Side-chain replacements in a minibinder for an archaeal DUF4258 protein

The target was an archaeal DUF4258 domain-containing protein: MKIIFTEHAEKQIRERKIEKRLIEETIKYADKTRKAGKNKYYVCKKVNGFSIEVVYIRENYIKVITVYPV

The starting binder was a helical minibinder of 78 residues: MFSYEIRDFEYIRREFRRNGASRRDIAEVESALRELRAYERAGRFSRRQRRRILREFRRLLVELQELLLRLEEARRAQ

Predicted structure:
């Protein structure tokens, strides 16, 4: 499954110094998953004392729209 | 501290203007910014209050980002 990032997500990743590899791990091995609507997912994973949340849309691929620390 | 969220809404406002968002949608972003900036100035929140505020504004932020994606797609199709 291919994962792509919107321009806004790319900006967030740079500004917040979050590695794309960590985002991909969060999608694959989430501690918590919540589905919102038909194809939107909120996934969360705790890493080294902090957590991130990734919001993505699933179509034929995964489109990451937002990432933030929680 | 809400600085990331404030910057995110500022970005969306800029992109809404660039992509021809309605006046109503731009006003919604401006209202969110005013509210978040007011919270930032007040600066007196428990961790629980801060989490609740962040959750609410982050939910709105995601909805506005989806709208921005649709606006960008519509503009490219013209």
């Amino acid at each position: 499954m291919k994962i792509i990032f919107t321009e806004h997500a790319e900006k967030q990743i740079r500004e917040r110094k979050i590695e794309k590899r960590l985002i991909e791990e969060t999608i694959k091995y989430a501690d918590k998953t919540r589905k919102a609507g038909k194809n939107k997912y909120y996934v969360c994973k705790k890493v080294n004392g902090f957590s991130i949340e990734v919001v993505y849309i699933r179509e034929n691929y995964i489109k990451v729209i937002t990432v933030y620390p929680v | 501290m809400f600085s990331y969220e404030i910057r995110d809404f500022e970005y969306i406002r800029r992109e809404f203007r660039r992509n021809g968002a309605s006046r109503r949608d731009i006003a919604e972003v401006e209202s969110a910014l005013r509210e978040l900036r007011a919270y930032e100035r007040a600066g007196r929140f428990s961790r629980r209050q801060r989490r609740r505020i962040l959750r609410e504004f982050r939910r709105l932020l995601v909805e506005l980002q989806e709208l921005l994606l649709r606006l960008e797609e519509a503009r490219r199709a013209q």

The site on the target had a helical side, with Glu7, His8, Lys11, Gln12 and Arg16, and a stranded side that included Lys40, Tyr42, Val55, Ile57, Lys63, Ile65, Thr66, Tyr68 and Pro69. Loops supplied Thr6 and Val70. The binder faced this surface with its first and third helices.

All structures and binding effects here were computed, not measured, and may be mistaken. Each design made replacements in the best binder so far, called the parent sequence, and was compared with it.

Alanine in place of Val62, on the third helix, was predicted to leave binding about the same. Valine had rested on target Val55, whereas alanine touched target Tyr42. A smaller side chain seemed tolerable here, but it was not carried forward.

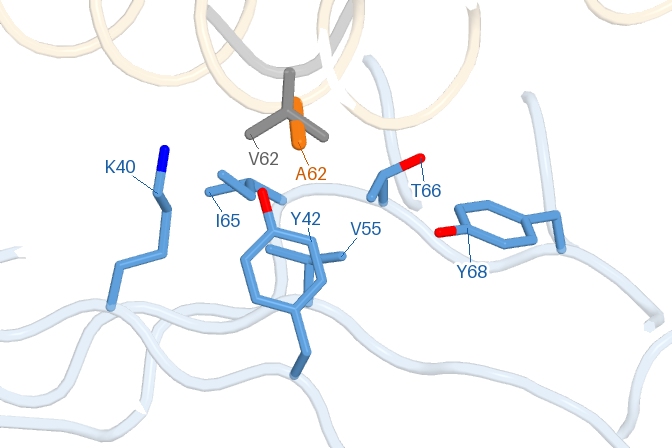
Alanine (orange) in place of Val62 (gray), with target residues in blue, including Tyr42 and Val55. The close-ups each come from a single predicted structure, whose polar contacts are dashed; the description keeps to bonds found in a majority of the models.

Phenylalanine in place of Tyr4, tyrosine in place of Arg58 and arginine in place of Gln65 were together predicted to diminish binding. Arg58 had hydrogen-bonded to the backbone of target Pro69, and Gln65 to target His8 and Thr66. The new complex could not be modelled reliably, so the cause stayed unknown.

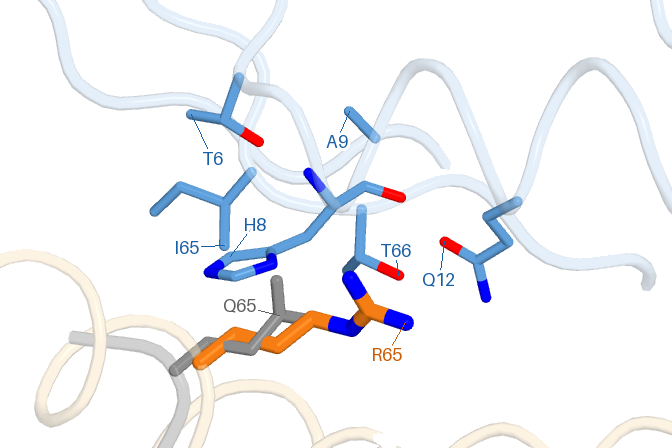
Arginine in place of Gln65, near target His8, Gln12 and Thr66.

A design with alanine in place of Arg23 and glutamine in place of Glu72 was predicted to bind far better, and became the parent sequence. Position 23, on the second helix, had no lasting target contact before or after. Glu72 had sat near target Glu7, so neutral glutamine plausibly relieved a repulsion between negative charges, although neither replacement was tried alone.

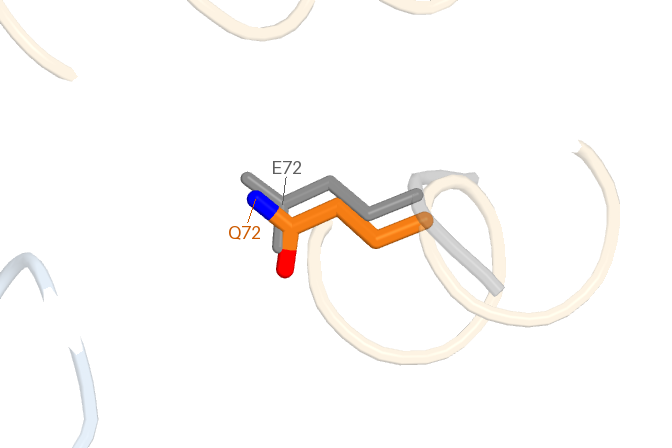
Glutamine in place of Glu72, with no target residue near enough to draw.

Leucine in place of Ile12, methionine in place of Val62 and phenylalanine in place of Leu69 were predicted to diminish binding greatly. Ile12 had touched target His8, Val62 the target's strands, and Leu69 target Thr6. Crowding by the two larger side chains was possible, but no dependable structure emerged to show it.

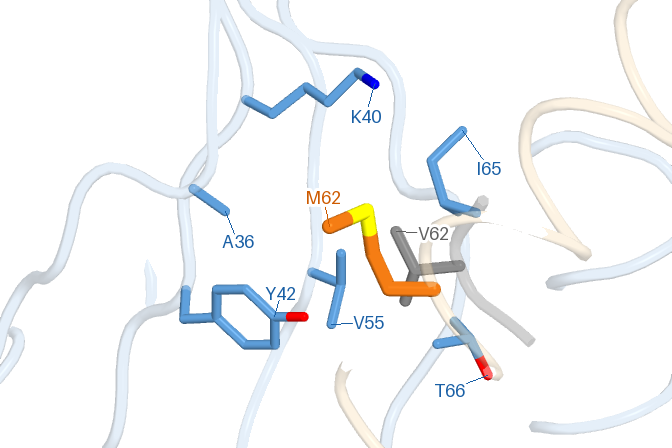
Methionine in place of Val62, near target Lys40, Tyr42 and Val55.

With leucine in place of Tyr4, on the first helix, the binder was predicted to bind far worse. Tyrosine had lain against target Arg16 and Pro69, and its backbone had hydrogen-bonded to that arginine. Leucine kept only the packing against target Arg16, which may have loosened this end of the helix.

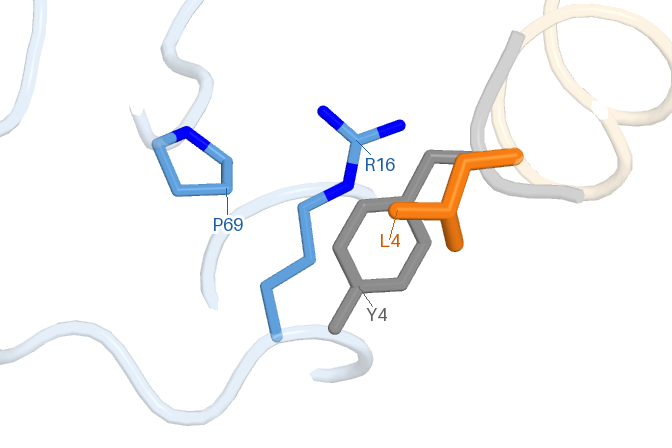
Leucine in place of Tyr4, beside target Arg16 and Pro69.

Tyrosine in place of Arg58, paired with methionine in place of Leu69, was predicted to diminish binding sharply. The tyrosine stayed against target Tyr68 but hydrogen-bonded to target Arg16 instead of the backbone of target Pro69. Methionine met target Ile65 where leucine had met target Thr6. Binder Tyr4 and Ile12 also lost contacts, suggesting a disturbance that reached the first helix.

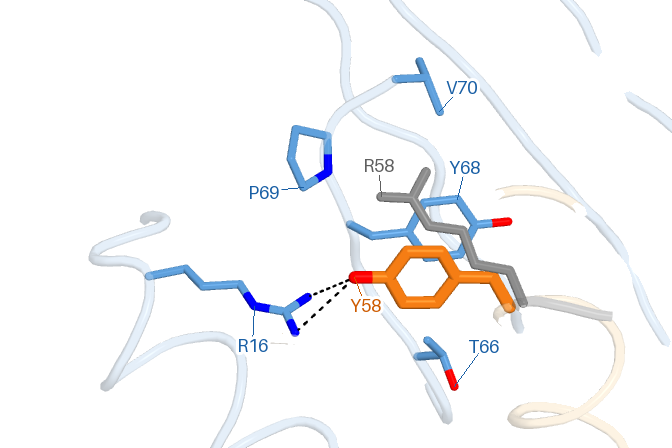
Tyrosine in place of Arg58, near target Arg16, Tyr68 and Pro69.

Isoleucine in place of Glu66, on the third helix, was predicted to boost binding and entered the parent sequence. Glutamate had formed a salt bridge with target Lys40, while isoleucine settled against target Ile65. Neighbouring binder Gln65 gained packing against target Ile65 and Thr66. Covering nonpolar surface was probably worth more here than a charge pair competing with water.

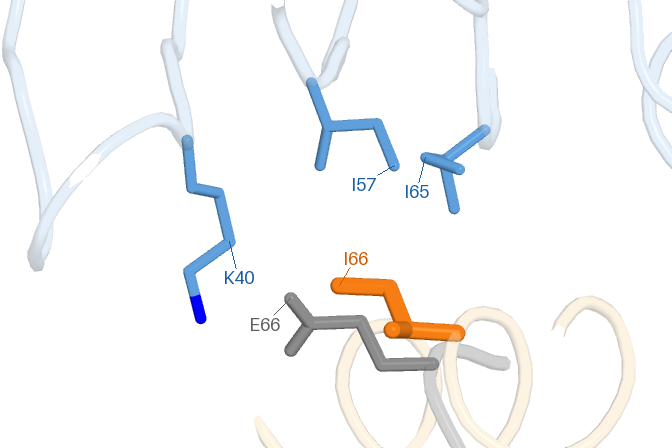
Isoleucine in place of Glu66, with target Lys40, Ile57 and Ile65.

A design combining leucine in place of Tyr4, glutamine in place of Glu5 and alanine in place of Val62 was predicted to bind far worse. Its position on the target was too uncertain to read new contacts. Glu5 had held no stable contact and the alanine had earlier been tolerated, so suspicion fell on the loss of Tyr4.

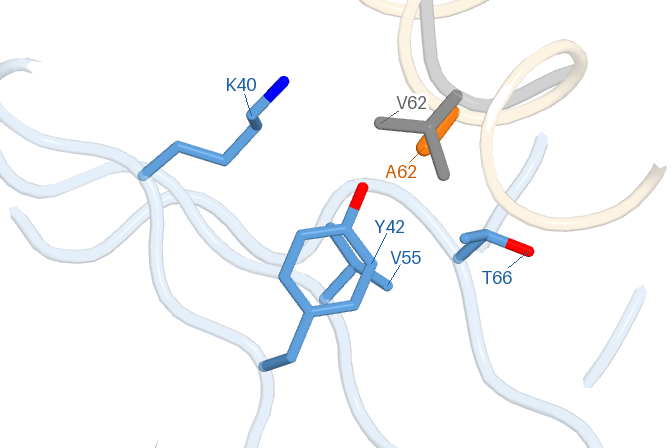
Alanine in place of Val62, near target Lys40, Tyr42 and Val55.

Aspartate in place of Leu69 left predicted binding essentially unchanged and was not kept. It preserved the contact with target Thr6 and added a salt bridge to target Lys63. Elsewhere, binder Tyr4 and Arg58 lost hydrogen bonds and binder Arg70 lost a salt bridge to target Glu59, perhaps cancelling the gain.

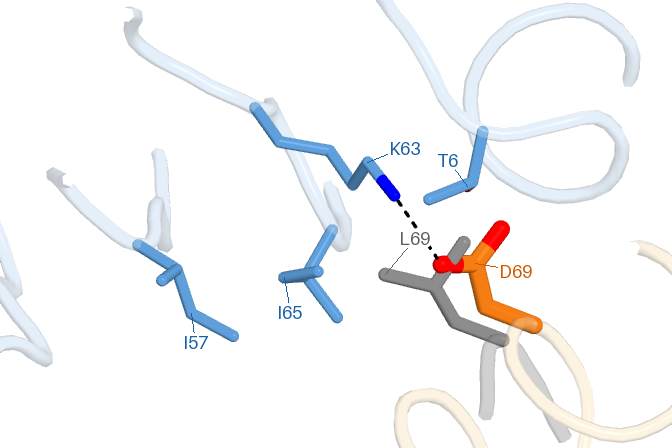
Aspartate in place of Leu69, beside target Thr6 and Lys63.

Tryptophan in place of Tyr11, isoleucine in place of Val62 and valine in place of Gln72 were predicted to diminish binding severely. Tryptophan extended its packing to target Glu7, and isoleucine to target Tyr42 and Thr66. However, valine could not keep glutamine's hydrogen bond to target Glu7, and binder Tyr4 and Ile12 lost contacts. The added bulk may have cost a good fit elsewhere.

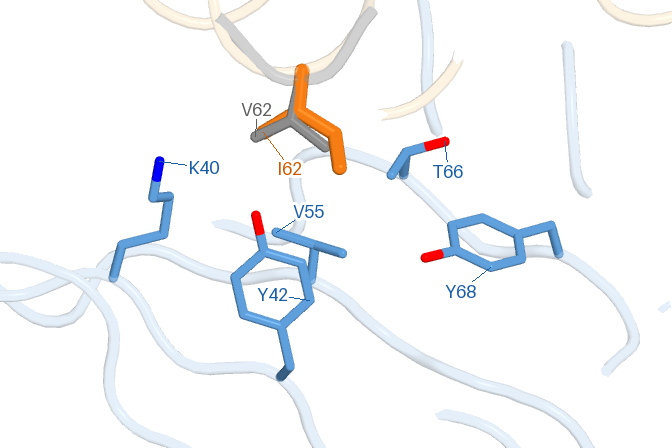
Isoleucine in place of Val62, near target Tyr42, Val55 and Thr66.

With leucine in place of Tyr4, alanine in place of Gln65 and aspartate in place of Leu69, the design was predicted to bind about as well as the parent sequence, which was retained. Leucine reached target Arg16, Tyr68 and Pro69, and aspartate paired with target Lys63. Alanine still touched target His8 but gave up the hydrogen bond to it. Gains and losses apparently balanced.

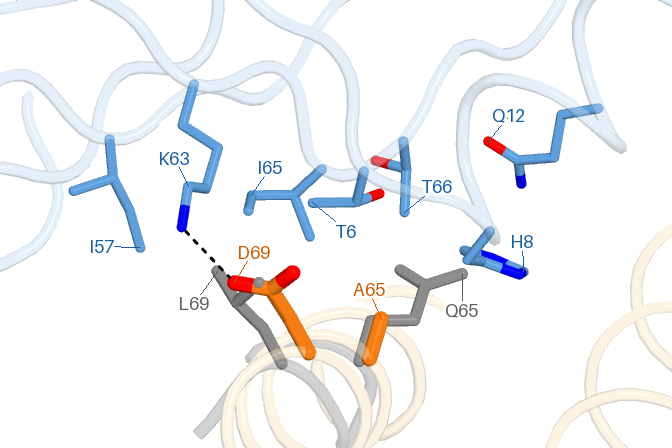
Alanine in place of Gln65 and aspartate in place of Leu69, with target Thr6, His8 and Lys63.

Leucine in place of Tyr4 together with glutamine in place of Glu5 was predicted to diminish binding greatly. Position 5 made no lasting contact in either form. Leucine only grazed target Arg16, where tyrosine had both packed and made a backbone hydrogen bond, so position 4 was the likelier cause.

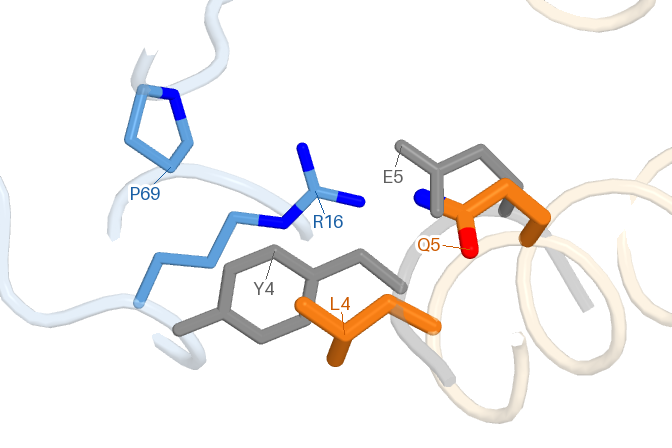
Leucine in place of Tyr4 and glutamine in place of Glu5, with target Arg16 and Pro69.

A binder carrying glutamate in place of Tyr4 and asparagine in place of Gln65 was predicted to bind much worse. Glutamate made a salt bridge to target Arg16 but lacked the ring's packing. The shorter asparagine still hydrogen-bonded to target His8, yet no longer lay against target Ile65 and Thr66. The new charge pair seemingly could not repay the lost packing.

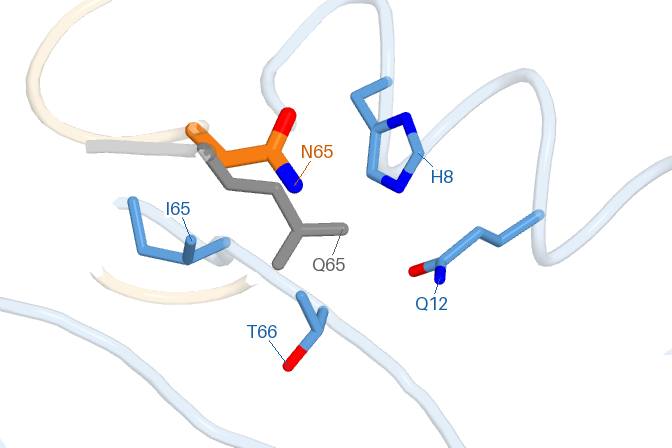
Asparagine in place of Gln65, near target His8, Ile65 and Thr66.

Asparagine in place of Asp8, on the first helix, was predicted to diminish binding steeply. Aspartate had hydrogen-bonded to target His8 and Gln12 and formed a salt bridge with target Arg16. Of those polar links, asparagine kept only the one to target Gln12. Because the two side chains are nearly the same size, the result pointed to a need for the charged carboxylate.

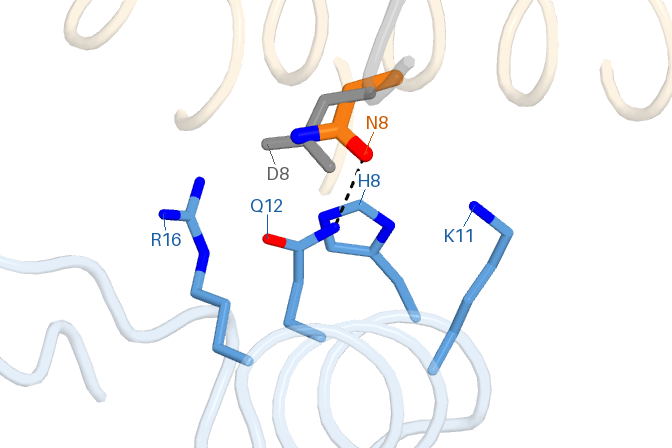
Asparagine in place of Asp8, among target His8, Gln12 and Arg16.

Leucine in place of Tyr4, glutamine in place of Arg37 and aspartate in place of Leu69 were predicted to boost binding, and all three joined the parent sequence. Leucine lost the backbone hydrogen bond but stayed against target Arg16 and Pro69, while aspartate added the salt bridge to target Lys63. Position 37, on the second helix, had no stable target contact either way. Alone, in earlier designs, the leucine had been harmful and the aspartate neutral, and the contacts did not fully explain the combined gain.

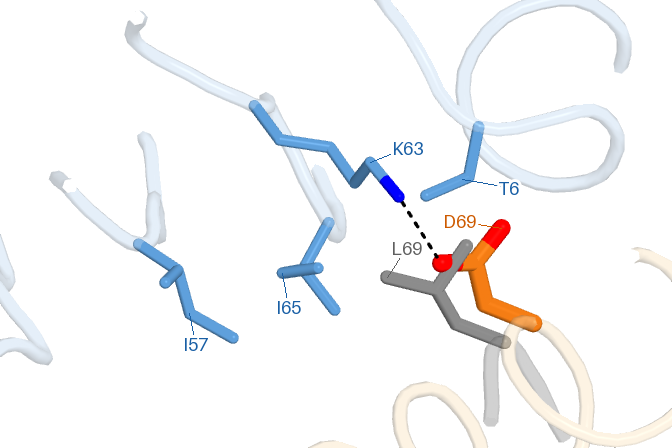
Aspartate in place of Leu69, with target Thr6, Ile57 and Lys63.

The design with lysine in place of Arg58, aspartate in place of Gln65 and tyrosine in place of Ile66 was predicted to bind worse. Lysine and tyrosine kept their predecessors' partners, and aspartate hydrogen-bonded to target His8 and Thr66. The cost may have arisen farther away, where binder Leu4 left target Pro69 and binder Asp8 lost its hydrogen bond to target Gln12.

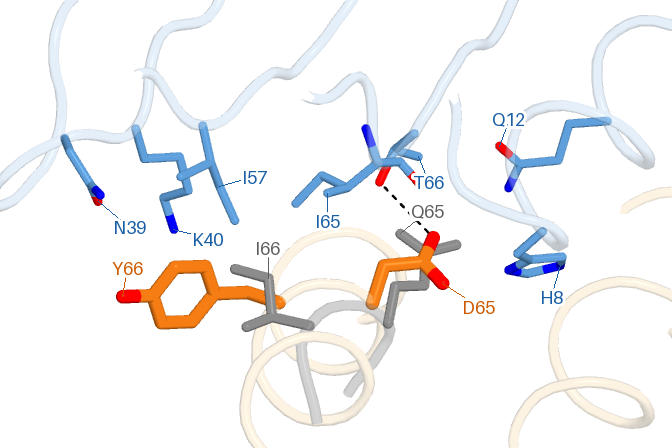
Aspartate in place of Gln65 and tyrosine in place of Ile66, near target His8, Ile57, Ile65 and Thr66.

Histidine in place of both Tyr11 and Arg59 was predicted to diminish binding greatly. At position 11 the smaller ring still lay against target His8 and Lys11, while position 59, previously without a stable partner, just brushed target Tyr42. Binder Asp8 lost its hydrogen bond to target His8 and binder Ile12 its packing there, hinting at a poorer fit around that residue.

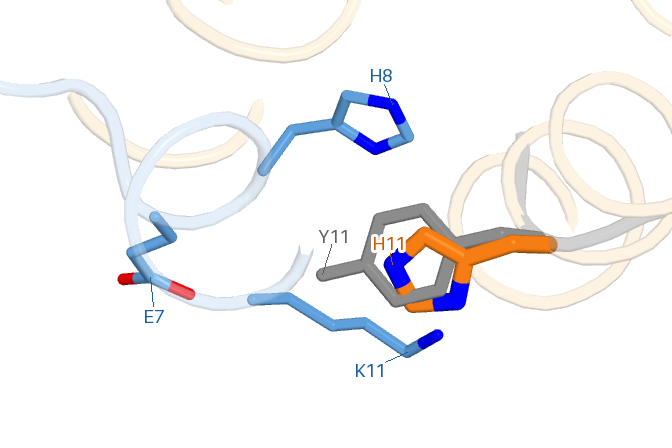
Histidine in place of Tyr11, beside target Glu7, His8 and Lys11.

With glutamine in place of Asp8, the binder was predicted to bind far worse. Glutamine touched target His8 but made neither aspartate's hydrogen bonds nor its salt bridge, and binder Leu4 and Ile12 lost their packing. Like asparagine, this neutral amide appeared unable to hold the first helix in position.

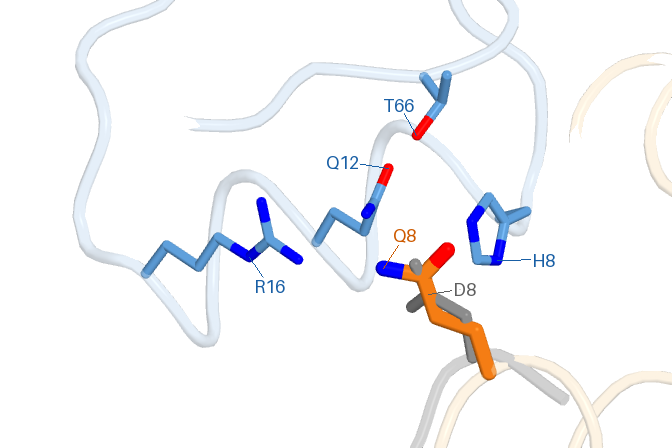
Glutamine in place of Asp8, near target His8, Gln12 and Arg16.

Alanine in place of both Glu15 and Arg58, with arginine in place of Gln65, was predicted to diminish binding severely. No trustworthy arrangement of the complex was obtained. Removing Glu15 might have eased repulsion from target Glu7, but Arg58 had engaged target Tyr68 and Pro69, and Gln65 target His8 and Thr66, so changing those two may have outweighed any relief.

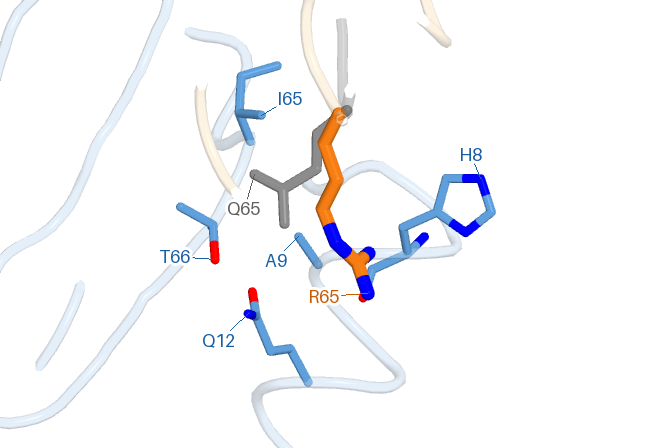
Arginine in place of Gln65, with target His8, Ile65 and Thr66.

The best design overall carried Leu4, Ala23, Gln37, Ile66, Asp69 and Gln72, and was predicted to bind far better than the starting binder, with a confidently modelled interface. Its sequence was: MFSLEIRDFEYIRREFRRNGASARDIAEVESALRELQAYERAGRFSRRQRRRILREFRRLLVELQILLDRLQEARRAQ

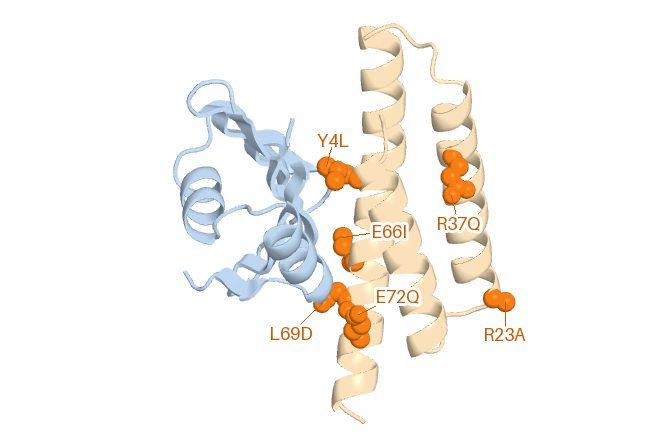
The whole final complex, with the target pale blue, the binder pale orange and the side chains that differ from the start as orange spheres.

On the binder's first helix, the predictions most clearly favored aspartate at position 8, where it linked target His8, Gln12 and Arg16. Binder Tyr11 and Ile12 packed around the same histidine. Position 4 suited a side chain able to cover target Arg16 and Pro69: tyrosine did so, whereas leucine fared well only in designs that also carried Asp69.

On the third helix, the predictions favored nonpolar isoleucine at 66 against target Ile57 and Ile65, and accepted a small nonpolar residue, valine or alanine, at 62. The preferred combination also had arginine at 58 against target Tyr68 and Pro69, glutamine at 65 between target His8 and Thr66, aspartate at 69 facing target Lys63, and neutral, hydrogen-bonding glutamine at 72 beside target Glu7.

The predictions argued against a neutral amide at binder position 8 and, less directly, a negative charge at 72. Larger residues at 62 or 69, arginine at 65 and replacements of Tyr11 or Arg58 appeared only in designs predicted to bind worse, though always alongside other changes. Added contacts often failed to help when the first helix lost its own, so the predictions favored keeping the network around target His8 and Arg16 while covering the nonpolar patch on the target's strands.